User: What surface does my minibinder cover on its target, an unannotated protein from Actinomycetes?

Target: MLDATGVDGVDAHESDAAYLRKGSPPPFDTSTTSGRIFARLPENGFSPVSVATVLTDGDLIPVAGGIRVVHTPGHTPGHVSLLHEPSGVLITGDSIFNIASRRTWPLAAFCTSYAQSKATAHLLADLEFGVAAFTHGPEIRDHARERIRDFLRKKSLSE

Starting binder: VHYFARMFRRFFRALADLAALPPDPDDDGPDPSDPVERLIEALIKLNPDMDREDARVWLAYLASQLSDSSVDDSDDDRAFREIFRALA

Modelled complex:
Amino acid sequence: MLDATGVDGVDAHESDAAYLRKGSPPPFDTSTTSGRIFARLPENGFSPVSVATVLTDGDLIPVAGGIRVVHTPGHTPGHVSLLHEPSGVLITGDSIFNIASRRTWPLAAFCTSYAQSKATAHLLADLEFGVAAFTHGPEIRDHARERIRDFLRKKSLSE
Amino acid sequence: VHYFARMFRRFFRALADLAALPPDPDDDGPDPSDPVERLIEALIKLNPDMDREDARVWLAYLASQLSDSSVDDSDDDRAFREIFRALA
């Protein structure tokens, strides 16, 4: 049913592989109000997904001249951000949203560990990039590293 | 991918239910007669580090995602859009 190359499996961090193969999400974060509410709701899961390549932190995916894997768990146990070192593009994934000209945290309801998601996002501050791309919201091409670091600093002060 | 769409809809349903609760008369919270304020407060209750500006931004973003959703859960999606549009 699936095509031969694009769906023989996905690349995924080792900490997410079992969840993907089972079609079962990681648990909700019961340290948060929304997580406790959602943990009580019926869970239907999703169609199992084959994992072709198991990734770990620091791996280099051999496409487009090399994409560096940065393990930023919290949204899922195996959540990763991706750094395309040749072009200086950081793809944050679900660690940081860029919506309505604001960087913001993901919703706690969609994190297995909201605290861990926020904490590991700080790893991105140490990376070299000129462009930040997001799963949600438009990319930042001007002073991207500065604006990400400013967000992280501001959120540290209120934590 | 479809898992997040389902969870997204469940989150919206929970938010709408929370915002529809009658205000607690002993609560010193924001103006309970303002539907936008109720949605903001509900979102903040579900997301402990979200300030009011984050909540406004997230509410607008969530509404836009439901508007772009094409098909089925149209009753929930339409209700959320109509509430948001009426408050804009």

Model: It covers a largely hydrophobic patch, including target F38, I99, L107 and F110, bordered by the positively charged R102, K118 and K155. The binder's first and third helices lie on the patch, while acidic side chains meet the border. Every structure and binding outcome here is computed rather than measured.

User: Does R6S/L46F/D54S hurt binding?

Model: Yes, it is predicted to hurt. In the parent sequence, binder L46 rests against target S34, binder D54 forms salt bridges with target R102 and K155, and binder R6 only grazes target G45. The candidate cannot be placed reliably, so losing the bridges is just one possible cause.

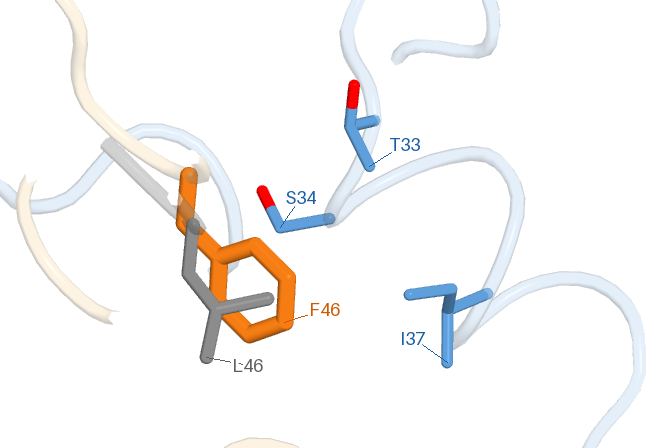
Binder L46F beside target T33, S34 and I37, with the old side chain gray, the new one orange and target residues blue. In every panel, a dashed line is a polar contact in that particular model; a bond that most other predictions lack is treated as absent in the text.

User: Determine whether binding rises after M7L/V57A/Y61F.

Model: No, predicted binding stays flat. Binder L7 keeps methionine's contacts with target F28, F38 and F110. The smaller A57 retains target I99 but loses A100 and R102, and binder F61 still touches target I99 and H136 without tyrosine's hydrogen bond. That bond appears dispensable in this combination.

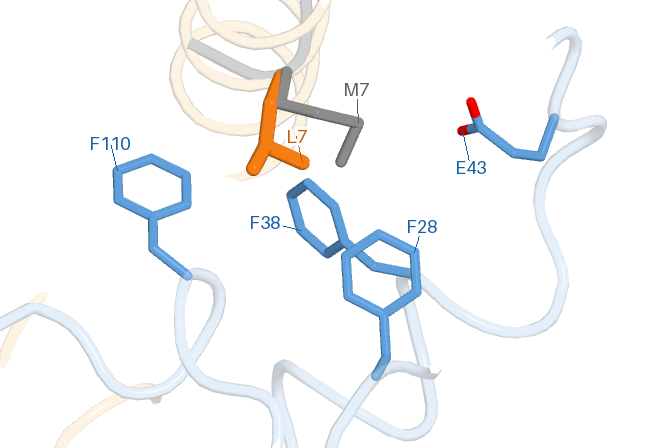
Binder M7L among target F28, F38 and F110.

User: What's M7Q/F11Y likely to do to binding?

Model: Likely nothing, by the prediction. Binder Q7 gives up target F28 and F38 but keeps F110, while binder Y11 preserves phenylalanine's seat against target F38, L107, A109 and F110. The starting binder remains the parent sequence.

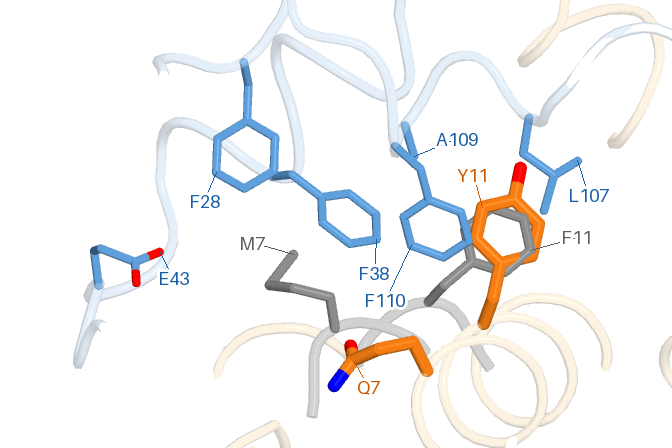
Binder M7Q/F11Y with target F28, F38, L107 and F110.

User: Which direction does binding move with L46N/D49E/E53I?

Model: Downward in the model, which finds no dependable placement. The swaps make binder 46 polar beside target S34, lengthen the acid paired with target K118, and remove a charge paired with target R102. Any of these could contribute.

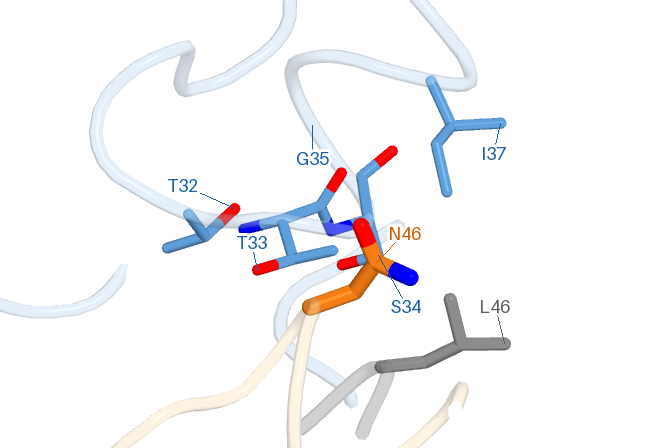
Binder L46N, overlaid on the parent's pose, near target T33, S34 and I37.

User: Does R10F/L46H hurt binding?

Model: Yes, modelled binding weakens, and the binder's position becomes uncertain. Binder R10 has no consistent partner in the parent, whereas L46 lies against target S34. All three candidates replacing L46 fare worse, suggesting leucine suits that spot, though each carries other swaps.

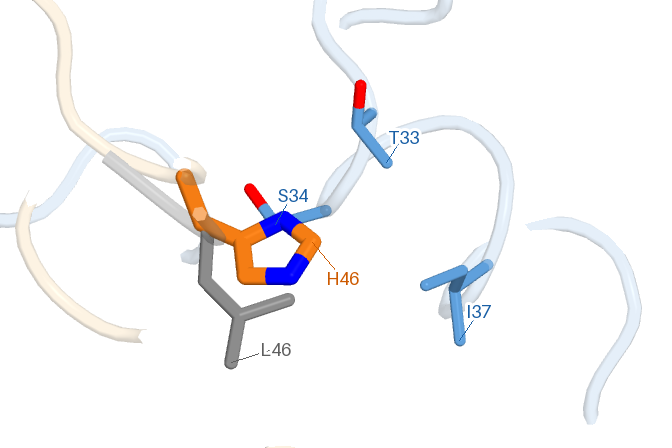
Binder L46H beside target T33, S34 and I37.

User: Determine whether binding rises after F4M/E53L/L62E.

Model: No, it is predicted to fall. The candidate replaces a ring touching target H75 and an acid paired with target R102. Binder L62 has no steady target partner, so a charge there might instead disturb the binder's fold. With no trustworthy bound structure, the cause stays open.

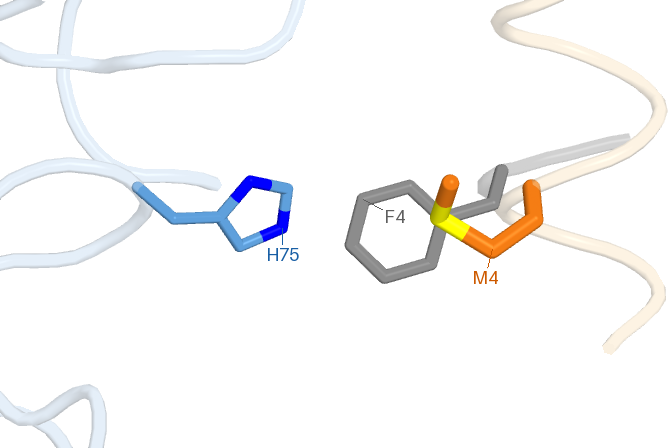
Binder F4M next to target H75.

User: What's A14L/V57A likely to do to binding?

Model: Likely enhance it, according to the model. Binder A14 makes no lasting contact, but the longer leucine reaches target I37 and F38. Binder R10 also meets target F38, while A57 keeps only target I99 and binder L46 loses its backbone hydrogen bond to target S34. Covering more hydrophobic surface plausibly explains the gain, although neither swap is tested alone. Both enter the parent sequence.

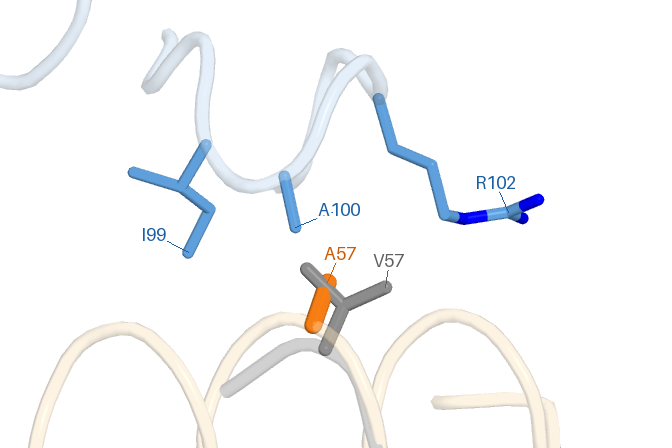
Binder V57A with target I99, A100 and R102.

User: Which direction does binding move with N47E/E53W?

Model: Nowhere; computed binding stays flat. Binder E47 keeps asparagine's hydrogen bond to the target A108 backbone and adds others to target S34 and A109. Binder W53 leans on target R102 as glutamate does, but binder W58 loses its bond to the target W105 backbone. Extra hydrogen bonds need not pay, perhaps because polar groups must shed water to form them. Neither swap is kept.

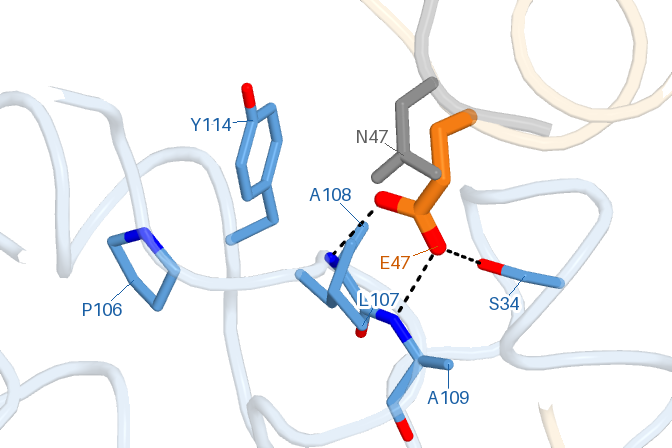
Binder N47E near target S34, L107, A108 and A109.

User: Does L14P/W58L hurt binding?

Model: Yes, the predicted loss is large, and no convincing complex emerges. In the parent, binder W58 nestles among target F97, I99, P106 and L107, hydrogen bonding to T104 and the W105 backbone. Leucine can neither fill that space nor make those side-chain bonds. Proline at binder 14 removes the leucine touching target I37 and F38 and may distort the helix, so either swap could be responsible.

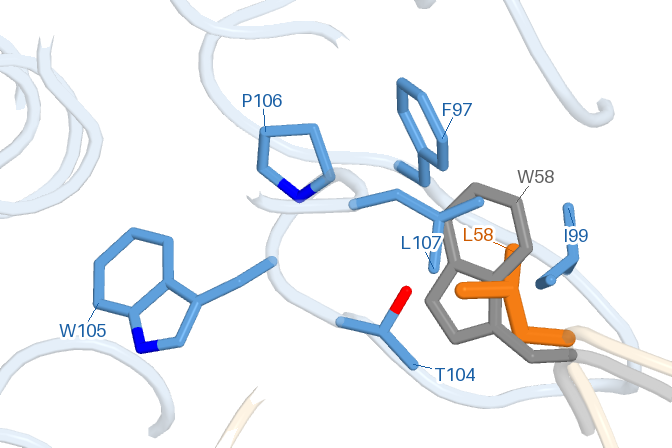
Binder W58L among target F97, I99, T104, W105, P106 and L107.

User: Determine whether binding rises after M50F.

Model: Yes, predicted binding rises. Binder M50 only brushes target L107, whereas phenylalanine settles against both W105 and L107. Nearby, binder P48 gains packing and a backbone hydrogen bond with target Y114. This lone swap earns the credit, probably because a broad, rigid ring covers that hydrophobic loop better. F50 joins the parent sequence.

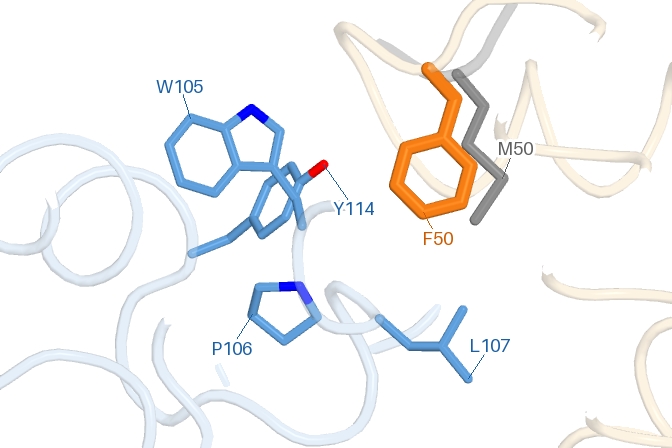
Binder M50F with target W105, L107 and Y114.

User: What's M7Q likely to do on its own?

Model: Likely nothing to predicted binding. Glutamine again keeps target F110 and lets go of F28 and F38, suggesting those methionine contacts add little. The parent keeps M7.

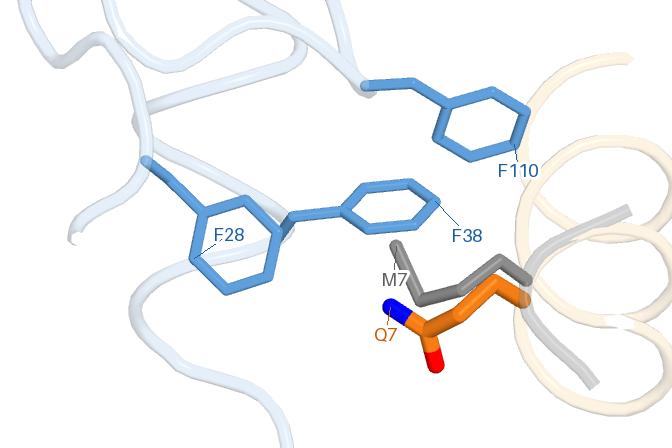
Binder M7Q with target F28, F38 and F110.

User: Which direction does binding move with M7R/A86K?

Model: It stays level in the model, and neither swap is kept. Binder R7 loses target F38 but touches F28 and F110, plausibly through its hydrocarbon stem. Binder 86 has no regular target contact before or after.

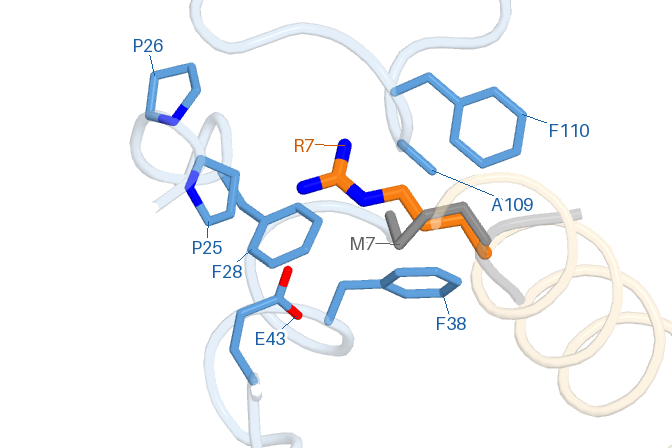
Binder M7R near target F28, F38, E43 and F110.

User: Does F11Y alone hurt binding?

Model: No, expected binding is essentially unchanged. Either ring contacts target F38, L107, A109 and F110, so the hydroxyl seems tolerated without benefit. The parent keeps F11.

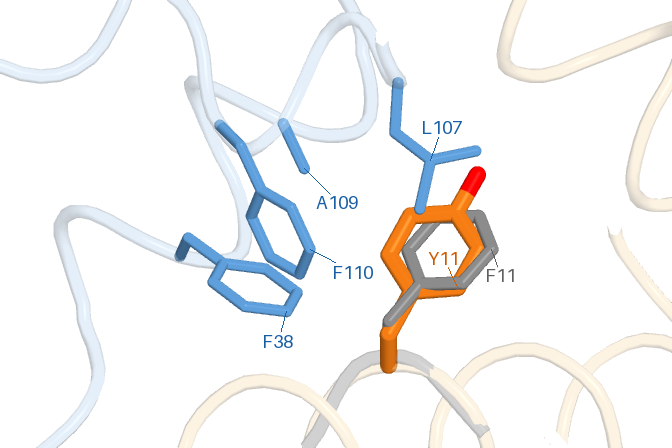
Binder F11Y among target F38, L107, A109 and F110.

User: Determine whether binding rises after P48F/D49I/I83Y.

Model: No, predicted binding falls sharply, with no reliable docking. In the parent, binder P48 meets target Y114, binder D49 pairs with target K118, and binder I83 lies against target I37 and R40. A looser loop, a lost charge or crowding by tyrosine could each matter.

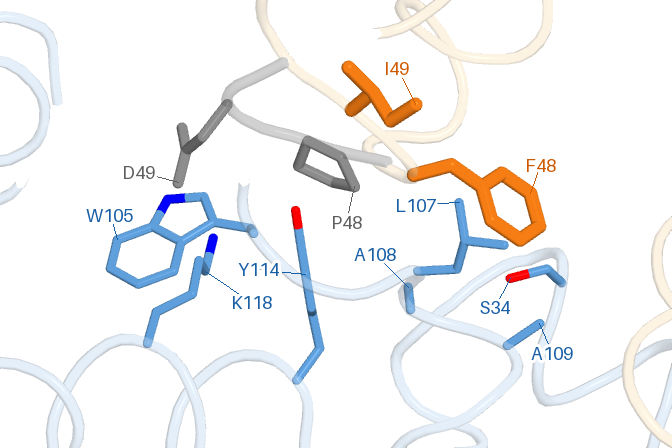
Binder P48F/D49I, overlaid on the parent's pose, near target Y114 and K118.

User: What's Y61L likely to do to binding?

Model: Likely diminish it, the model says. Leucine still touches target I99 and H136 but loses the hydrogen bond to H136, and binder A57 loses the contact it has with target R102 in this parent. Phenylalanine also lacks that bond and is tolerated in the earlier combination, so the ring probably matters more than the hydroxyl.

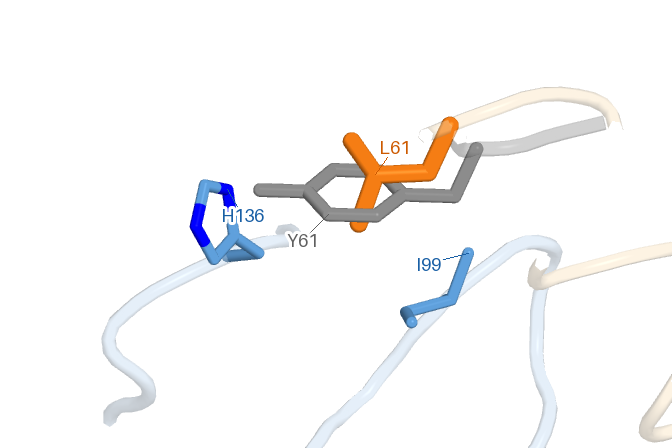
Binder Y61L beside target I99 and H136.

User: Which direction does binding move with N47F/E53D/F80L?

Model: Steeply downward in the prediction. Phenylalanine cannot reproduce binder N47's hydrogen bond to the target A108 backbone, and the other swaps shrink side chains touching target R102 and L41. The candidate's placement is too uncertain to separate these effects.

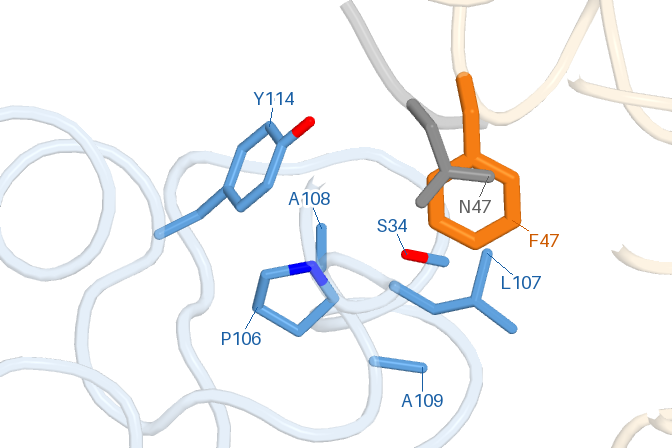
Binder N47F near target S34, L107 and A108.

User: Does D54Y/L62H hurt binding?

Model: Yes, modelled binding drops severely, leaving no credible bound arrangement. Binder D54 bridges target R102 and K155, while binder L62 merely skims target L107. Both candidates that remove D54's charge fare worse, which suggests it matters, though neither isolates it.

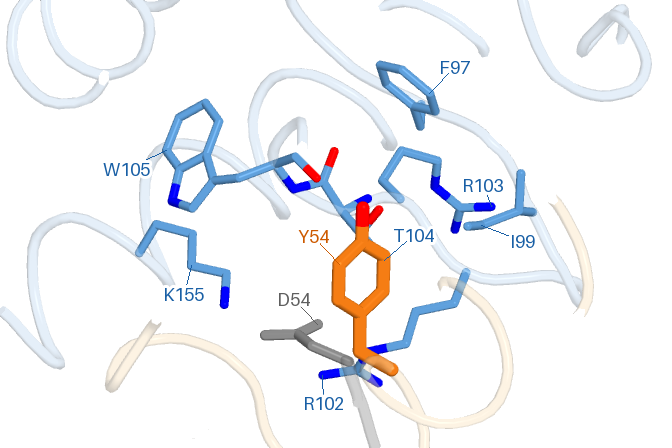
Binder D54Y, overlaid on the parent's pose, near target R102, T104 and K155.

User: Determine whether binding rises after H2S/F8L/F11Y.

Model: Yes, it is predicted to rise, and all three swaps are kept. Binder L8 retains target F110 but loses H136, and binder F4 gains target F110. Binder Y11 keeps the same partners, and position 2 has no steady one either way. Since F11Y alone is neutral, the gain appears to need at least one other swap, but the contacts do not clearly explain it.

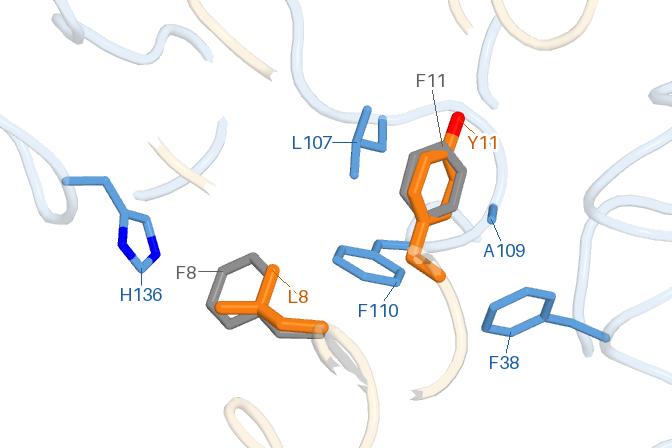
Binder F8L/F11Y with target F38, L107, F110 and H136.

User: Which design comes out best overall?

Model: The one carrying H2S/F8L/F11Y/A14L/M50F/V57A. Its predicted binding is far better than the starting binder's, and its interface is modelled with confidence.

Sequence: VSYFARMLRRYFRLLADLAALPPDPDDDGPDPSDPVERLIEALIKLNPDFDREDARAWLAYLASQLSDSSVDDSDDDRAFREIFRALA

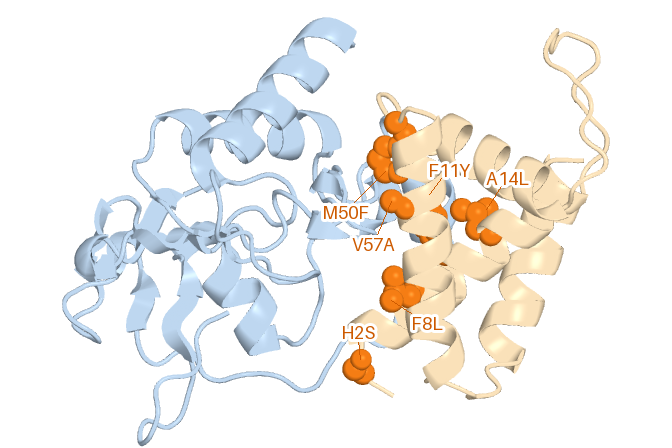
The whole final complex, with the target pale blue, the binder pale orange and side chains that differ from the start as orange spheres.

User: What does this target want from a binder?

Model: The predictions favor broad hydrophobic coverage. That means binder W58 among target F97, I99, P106 and L107, phenylalanine at binder 50 against target W105 and L107, and an aromatic ring at binder 61 beside target H136. On the binder's first helix, either phenylalanine or tyrosine fits position 11, leucine at 14 reaches target I37 and F38, and position 7 accepts varied side chains.

Around that core, they favor acids at binder 49 and 54, facing target K118, R102 and K155, along with binder L46, P48 and a hydrogen-bonding side chain at 47. They disfavor leucine at binder 61, shrinking W58, proline within the first helix, and bulky uncharged replacements for those acids. Among these preferences, only those at binder 50 and 61 and the tolerance at 7 and 11 rest on single swaps; the rest are inferred from combinations.